Client: The target is a DUF35 domain-containing protein, or possibly one domain of it. Its sequence is: MSKKTAFGPPLNPRGRRLEAQELEKIPHIRAKVPAKYAWAAGTAMSRFLEELKNGKIIGRTCARCNRVLVPPRMFCERCFQPTTEWVYLPGTGVVETFSISYIDTNANRIKEPILVGTVAFDGAPPHCGIMHYFGEVKPEELKIGMPVEPVWKPAEERVGSVLDIKYFRPRKK

My starting binder is this nanobody: QLQLVESGGGLVQAGGSMRLSCAASRNIKYMTLGWHRQAPGKQRELVAKILTDDPDYADSVKGRFTISRDNTKNTVYLQMNSLKVEDTAVYYCAAGHGTRPFSYWGQGTQVTVSS

The predicted pose of the binder on its target:
Amino acid sequence: MSKKTAFGPPLNPRGRRLEAQELEKIPHIRAKVPAKYAWAAGTAMSRFLEELKNGKIIGRTCARCNRVLVPPRMFCERCFQPTTEWVYLPGTGVVETFSISYIDTNANRIKEPILVGTVAFDGAPPHCGIMHYFGEVKPEELKIGMPVEPVWKPAEERVGSVLDIKYFRPRKK
Amino acid sequence: QLQLVESGGGLVQAGGSMRLSCAASRNIKYMTLGWHRQAPGKQRELVAKILTDDPDYADSVKGRFTISRDNTKNTVYLQMNSLKVEDTAVYYCAAGHGTRPFSYWGQGTQVTVSS
């Protein structure tokens, strides 16, 4: 370590921020953790993903609080009781939240922004939708409450993933 | 259980207007709501349905009937204009979730359109 970057003890036992070039000179071990994960989806989410293959949005009802849970769950978080029946929703909805990012997930600046947010499905309460991309819309035109519809991958390309929907686009009524 | 009670039916002259109301005993905000009718000797048919703010109508009533909802009053309405004798029927309020068949039904209200 150079004396400009010395790790001398402070009066407070906190160190100092190191410059990136200093980090490269400190003896260290680099490890690239190739961690990809998969989880068992459970009964409800497995059915939800299977129905995405079919271009359908499925949910579960809670008879106690009289609402449809999407994504579906086998129990209602408000009532702490099992959900009861499977129901399909039309798949249309509204923009609940969104963000516009000119920086991608690798911290690179991008020319075309990423439009991402949550969709509240028609027939389900708020805070029950999914997070997804928006497309076929200018960033300045995207707004909360905007009606949207899914744009699906072709059926032969679907694998039972949320990405079987490519993005949500503005819907004309 | 959700209870549905229709009101506003009665006798009306052809060309006239009438508004049906349906009071729900519980929150209907996230439900699919509909109106069906059954004329004597005929099968019950869908007249109008609405999920959130997106209505859908039978071809026979498009442009004449309007379905609407007031979620604060747990009430759904059917405004019927330019009524015809063939609109004579018992009108039923219905409610359900999603795109499945309606699960809850009112007892019906008679609408009679005289020439």

Where does it sit?

Consultant: On a patch of strands and loops around target Asn66, Trp86 to Pro90, and Asp122 to Pro126. Numbering runs sequentially along each chain, not by an antibody scheme. All structures and outcomes here come from computation, not experiment.

In the binder's CDR1 loop, Asn27 makes a backbone hydrogen bond to target Asn66, and Tyr30 lies against target Ala124 to Pro126. CDR2 meets the target around Pro90, Asp122 and Arg171, while CDR3 lies along its strands.

Client: The first round puts glutamate in place of binder Pro101. Does binding get worse or better?

Consultant: Better, the prediction says. Neither residue at this CDR3 position keeps a steady contact with the target, so the contacts don't explain the gain. This variant becomes the baseline, the best design so far, on which the next mutation is made.

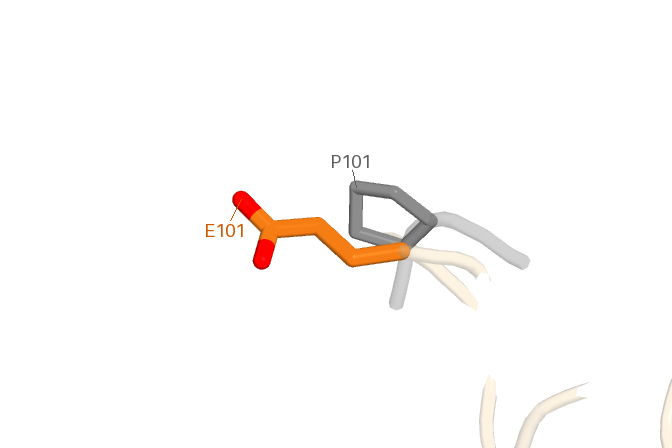
Glutamate in place of binder Pro101, with the old side chain gray and the new one orange; target residues, otherwise blue, are too distant to appear. The close-ups each come from a single predicted structure, whose polar contacts are dashed; the text goes by what most predictions agree on, which may be fewer bonds.

Client: Do isoleucine in place of binder Leu51 and tryptophan in place of Gly98 together reduce affinity?

Consultant: Yes, predicted affinity falls sharply, and the baseline stays. Leu51 in CDR2 rests on target Pro90, and Gly98 in CDR3 grazes target Tyr88 and Leu89. With both changed, the binder can't be placed reliably. Tryptophan may be too bulky for a glycine's space, but neither mutation is tested alone.

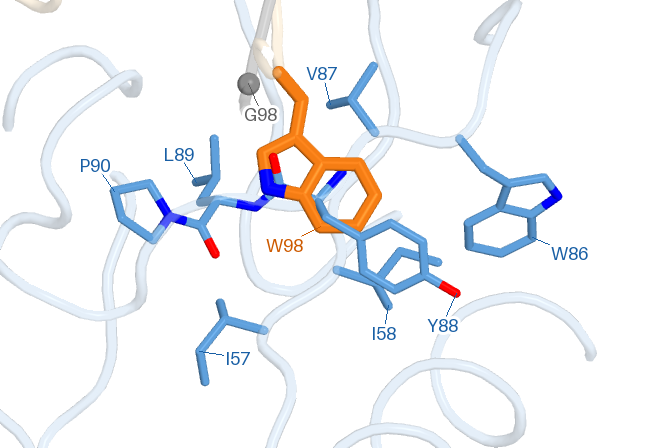
Tryptophan in place of binder Gly98, overlaid on the baseline pose near target Trp86 to Pro90.

Client: Methionine in place of binder His97: good idea or bad idea for binding?

Consultant: Bad idea; modelled binding drops steeply. This CDR3 histidine nestles against target Thr61, Asn66, Arg67, Val68 and Val87, and hydrogen-bonds to Asn66. Methionine leaves no dependable pose, probably because it offers neither the flat ring nor its polar nitrogens. His97 stays.

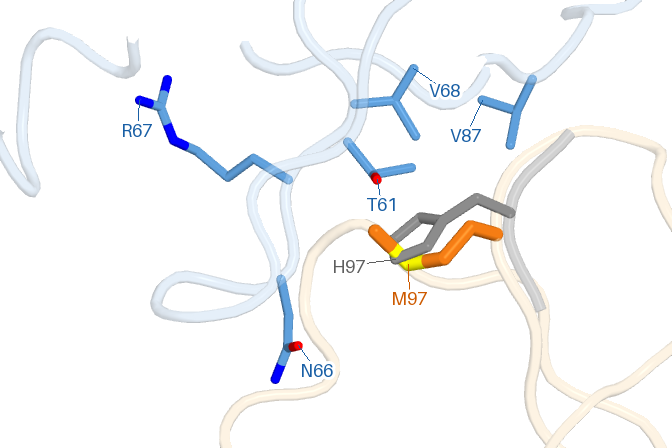
Methionine in place of binder His97, with target Thr61, Asn66, Arg67, Val68 and Val87.

Client: With asparagine in place of binder Arg100, is the binder stronger or weaker than the baseline?

Consultant: Stronger, as predicted. This CDR3 arginine forms a salt bridge with target Glu85 in the starting design, but in the baseline it sits near target Lys56, another positive charge. Asparagine instead hydrogen-bonds to the backbone of target Trp86 and Tyr88 and leans on Val87. A short, neutral amide seems to suit this strand, even though binder Thr99 loses contact with target Leu89. Asn100 joins the baseline.

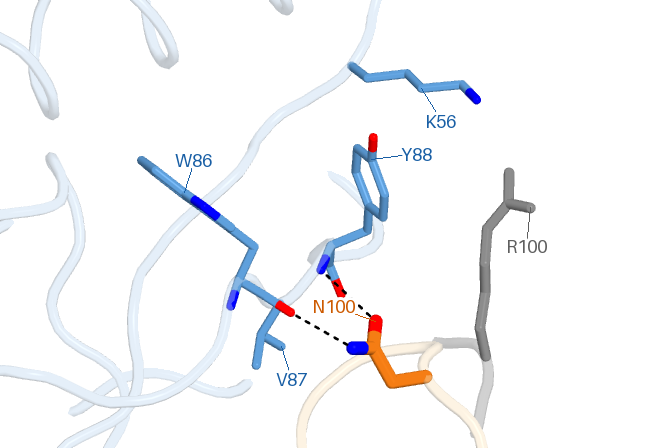
Asparagine in place of binder Arg100, with target Lys56, Trp86, Val87 and Tyr88.

Client: Judge glutamine in place of binder Met31: does binding drop?

Consultant: Yes, it is predicted to drop, so Met31 remains. Both side chains only brush target Asn66 from CDR1, but with glutamine, binder His97 no longer packs against that residue. The cost may therefore be indirect, through a disturbed neighbour.

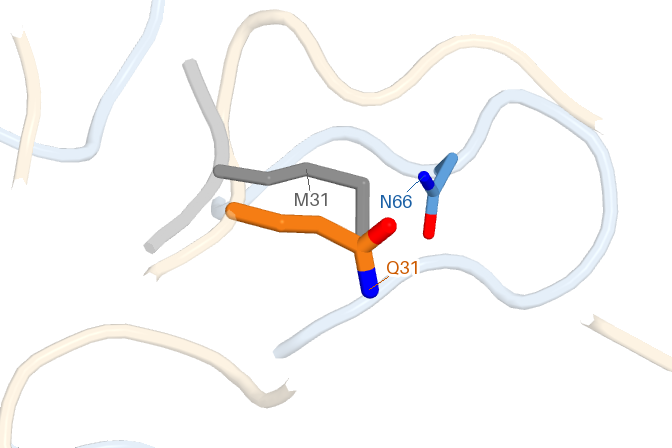
Glutamine in place of binder Met31, beside target Asn66.

Client: Is glutamate in place of binder Leu51 an improvement over the baseline?

Consultant: No, it's a large step backward in predicted binding. Leucine lies against target Pro90 and Asp122, whereas the variant finds no convincing position. Glutamate likely sacrifices a hydrophobic contact while bringing a negative charge up to the aspartate. Leu51 is kept.

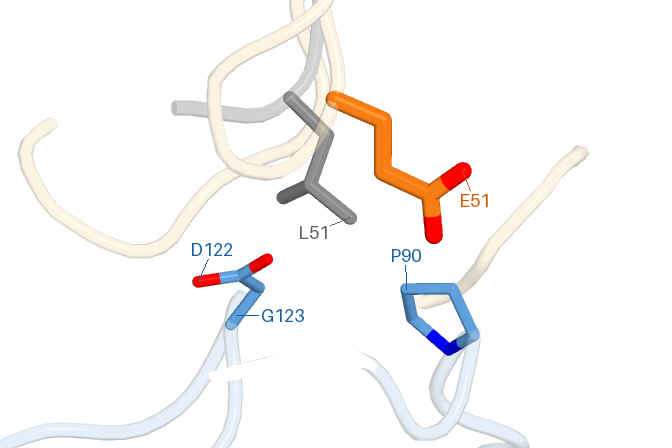
Glutamate in place of binder Leu51, overlaid on the baseline pose with target Pro90, Asp122 and Gly123.

Client: Does binding get worse or better with leucine in place of binder Asn100?

Consultant: Much worse, by the prediction. Leucine touches target Tyr88, and binder Thr99 regains target Leu89, but the hydrogen bonds to the backbone of target Trp86 and Tyr88 disappear, along with the Val87 contact. Leucine is close to asparagine in size, which suggests that the polar amide is what matters. Asn100 stays.

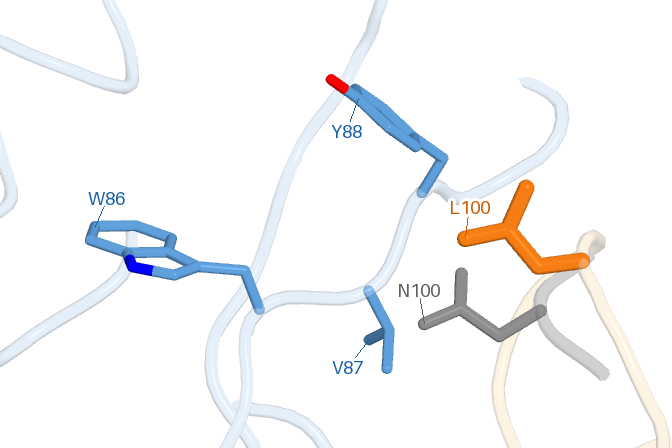
Leucine in place of binder Asn100, with target Trp86, Val87 and Tyr88.

Client: Does tyrosine in place of binder Thr52 reduce affinity?

Consultant: Yes, expected affinity decreases greatly, and the mutation is dropped. The small CDR2 threonine sits against target Asp122, and with tyrosine the binder has no trustworthy placement. There is probably too little room beside that target loop for an aromatic ring.

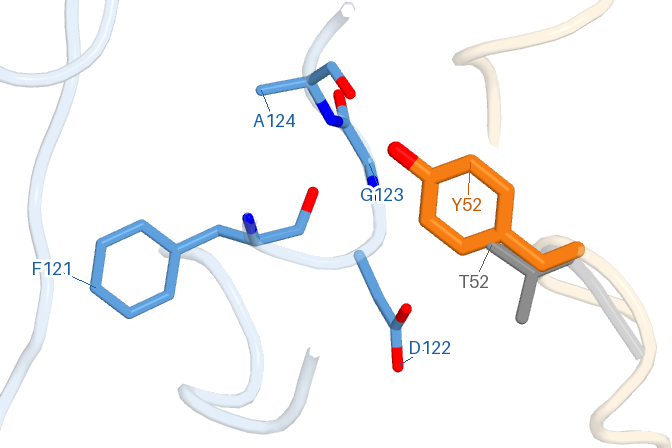
Tyrosine in place of binder Thr52, overlaid on the baseline pose with target Phe121 to Ala124.

Client: And aspartate in place of binder Gly98, good idea or bad?

Consultant: Bad; computed binding falls a long way. Glycine skims target Val87, Tyr88 and Leu89, while the aspartate variant has no clear docking arrangement. A charged side chain may crowd the strand, or the loop may need a backbone shape that glycine adopts more easily. Gly98 remains.

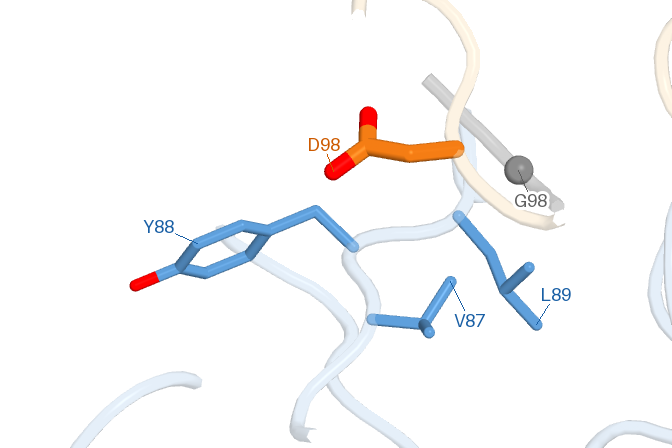
Aspartate in place of binder Gly98, overlaid on the baseline pose with target Val87, Tyr88 and Leu89.

Client: Which describes asparagine in place of binder Thr52: stronger than the baseline, or weaker?

Consultant: Neither; it is predicted to bind about equally. Asparagine keeps the contact with target Asp122 and adds hydrogen bonds to it and to the backbone of target Gly123. Those bonds may only repay the cost of stripping water from the polar groups. The baseline keeps threonine.

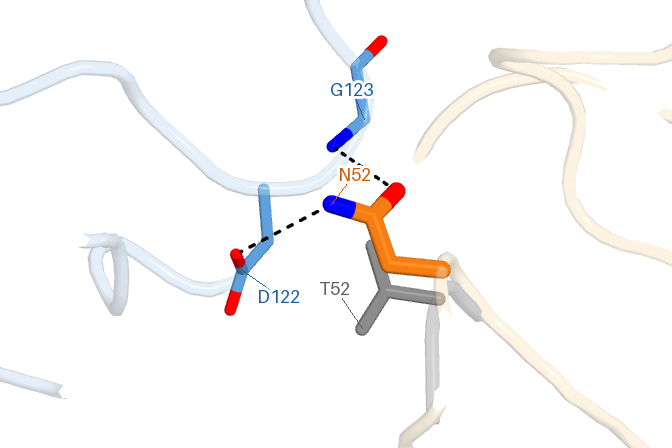
Asparagine in place of binder Thr52, with target Asp122 and Gly123.

Client: Judge methionine in place of binder His97 again, now with Asn100 present. Does binding drop?

Consultant: Yes, it drops heavily in the model. Histidine's hydrogen bond to target Asn66 and its fit against Thr61, Val68 and Val87 again give way to an uncertain pose. The bonds from binder Asn100 apparently can't compensate, so His97 is retained.

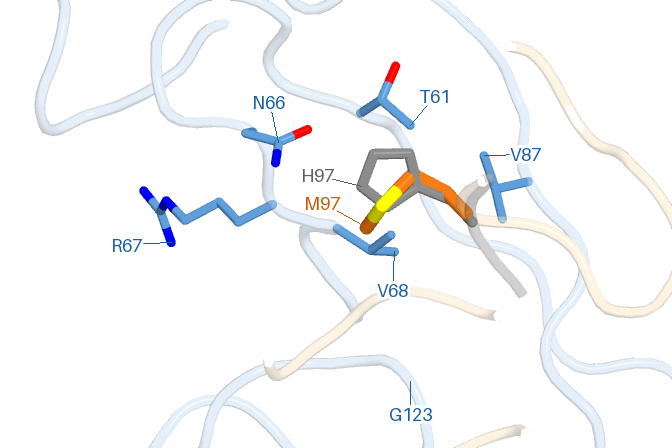
Methionine in place of binder His97, overlaid on the baseline pose near target Thr61, Asn66, Val68 and Val87.

Client: This round combines serine in place of binder Thr52 with arginine in place of Asn100. Is that an improvement?

Consultant: No, it's a predicted step backward, and neither is kept. Serine trades threonine's packing against target Asp122 for a hydrogen bond. Arginine still touches target Val87 and forms a salt bridge with Glu85, and binder Thr99 recovers target Leu89, but the bonds to the backbone of target Trp86 and Tyr88 are gone. That loss would fit the earlier rounds at position 100, though serine's share is unknown.

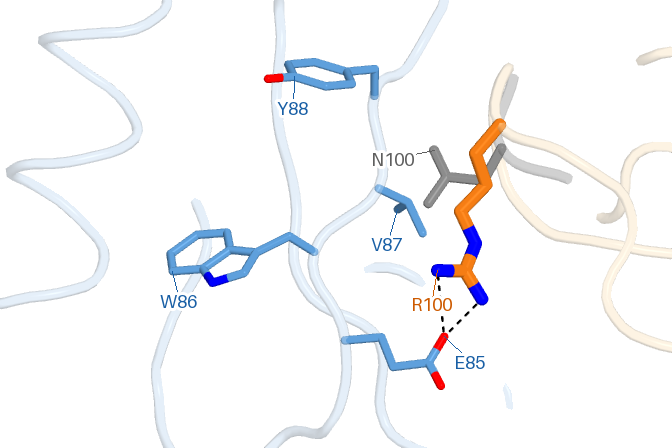
Arginine in place of binder Asn100, with target Glu85 to Tyr88.

Client: With leucine in place of binder Asn27 and tyrosine in place of Leu51, is binding worse or better?

Consultant: Far worse, as computed, so the baseline stands. Asn27 has its backbone hydrogen bond to target Asn66, and Leu51 fits against target Pro90 and Asp122; the variant can't be positioned with confidence. Tyrosine might overfill its space, or leucine might reshape CDR1, but this round can't separate them.

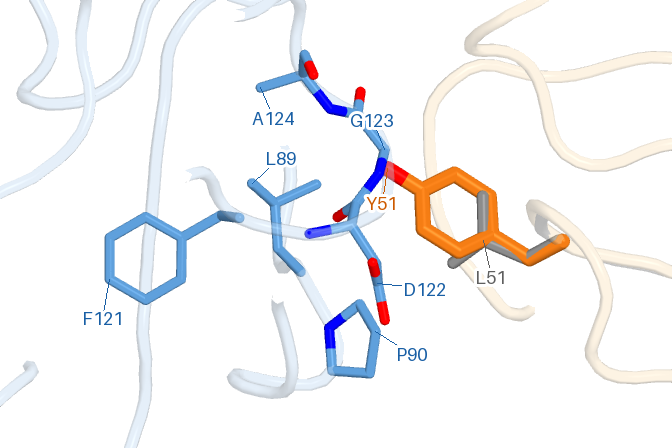
Tyrosine in place of binder Leu51, overlaid on the baseline pose with target Leu89, Pro90 and Phe121 to Ala124.

Client: Do valine in place of binder Ile28 and threonine in place of Pro55 reduce affinity?

Consultant: No, predicted affinity increases, and both enter the baseline. Position 28 is in CDR1 and position 55 in CDR2, and neither holds a steady target contact before or after. The contacts offer no explanation, and neither mutation can take the credit alone.

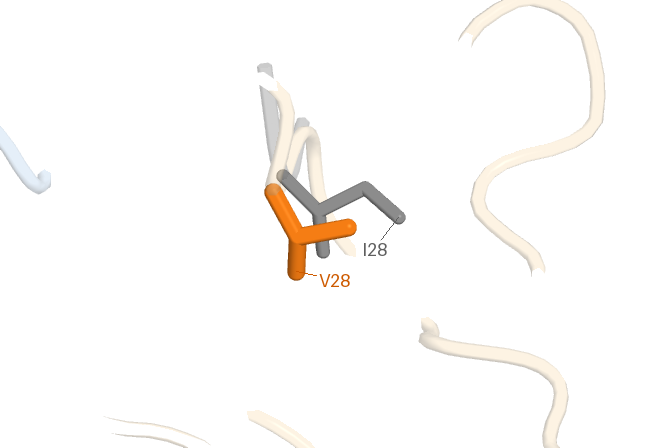
Valine in place of binder Ile28, with no target residue near enough to show.

Client: Tyrosine in place of binder Thr52, plus arginine in place of Asn100: good idea or bad?

Consultant: Bad; predicted binding plunges, and both are discarded. Where threonine meets target Asp122 and asparagine bonds to the target strand, the variant has no reliable pose. Each mutation has already compared poorly on its own, and the tyrosine's bulk could be enough to account for this.

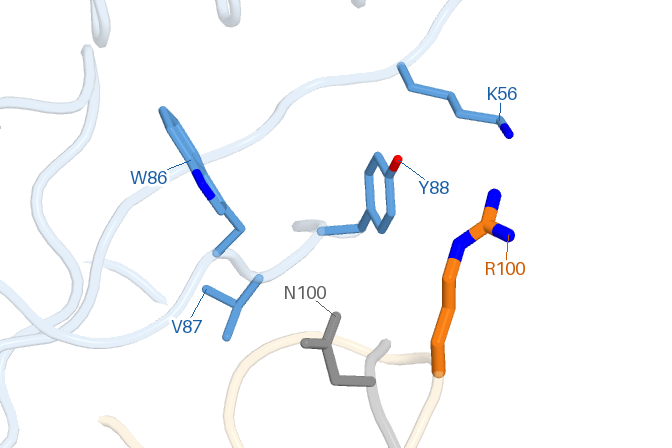
Arginine in place of binder Asn100, with target Lys56, Trp86, Val87 and Tyr88.

Client: Do histidine in place of binder Met31 and tyrosine in place of Thr52 make a stronger binder or a weaker one?

Consultant: A much weaker one, in the prediction, so neither is adopted. Met31 lightly touches target Asn66 and Thr52 rests against target Asp122, but no credible complex emerges once both change. Tyrosine is again the likely cause, leaving histidine's own effect unknown.

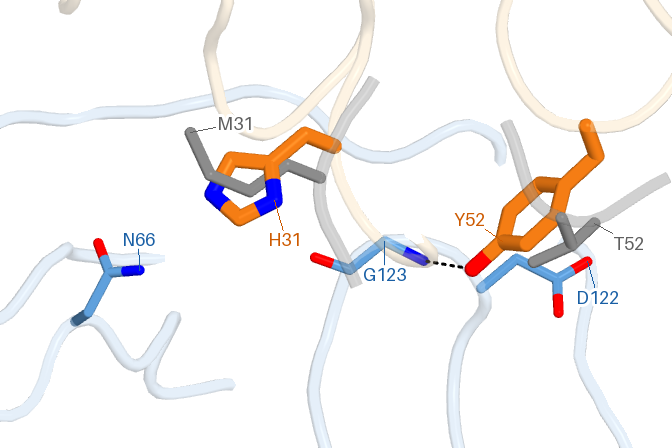
Tyrosine in place of binder Thr52 and histidine in place of Met31, with target Asn66, Asp122 and Gly123.

Client: Which design comes out best overall?

Consultant: The one with valine in place of Ile28, threonine in place of Pro55, asparagine in place of Arg100 and glutamate in place of Pro101. Its predicted binding is far better than the starting design's, with moderate confidence in the modelled interface. Its sequence is: QLQLVESGGGLVQAGGSMRLSCAASRNVKYMTLGWHRQAPGKQRELVAKILTDDTDYADSVKGRFTISRDNTKNTVYLQMNSLKVEDTAVYYCAAGHGTNEFSYWGQGTQVTVSS

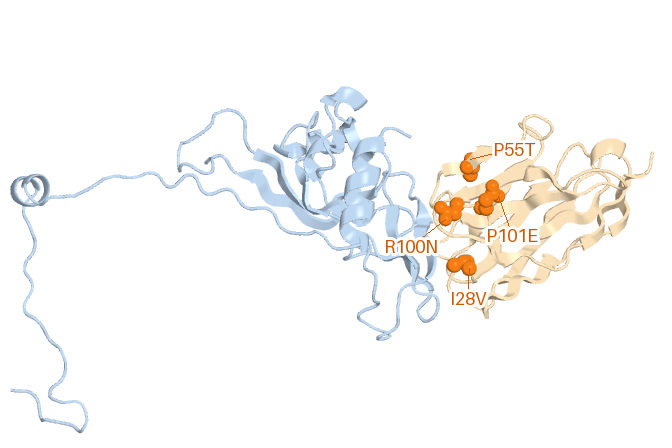
The whole final complex, with the target pale blue, the binder pale orange and the side chains that differ from the start as orange spheres.

Client: So what does this target want from a binder?

Consultant: The predictions favor a CDR3 that fits closely against the target's strands. That means histidine at 97 to pack and bond with target Asn66, glycine at 98, and asparagine at 100 to bond with the backbone of target Trp86 and Tyr88. In CDR2, they favor hydrophobic leucine at 51 against target Pro90, and a compact polar residue, threonine or asparagine, at 52 beside target Asp122.

Other contacts in the final model are never tested individually. Binder Thr99 bonds to the backbone of target Tyr88, binder Arg26 to that of target Arg64, and binder Asn27 to target Asn66. Binder Tyr30 covers target Ala124 to Pro126, and binder Asp54 pairs with target Arg171, despite lying near the like-charged Asp122.

On the binder, the predictions argue against negative charge at 51 or 98, a bulky ring at 52, methionine at 97, leucine or arginine at 100, and glutamine at 31. They favor preserving the close-fitting core, matching the target's exposed backbone with hydrogen bonds, and exploring loop positions just outside the contact surface.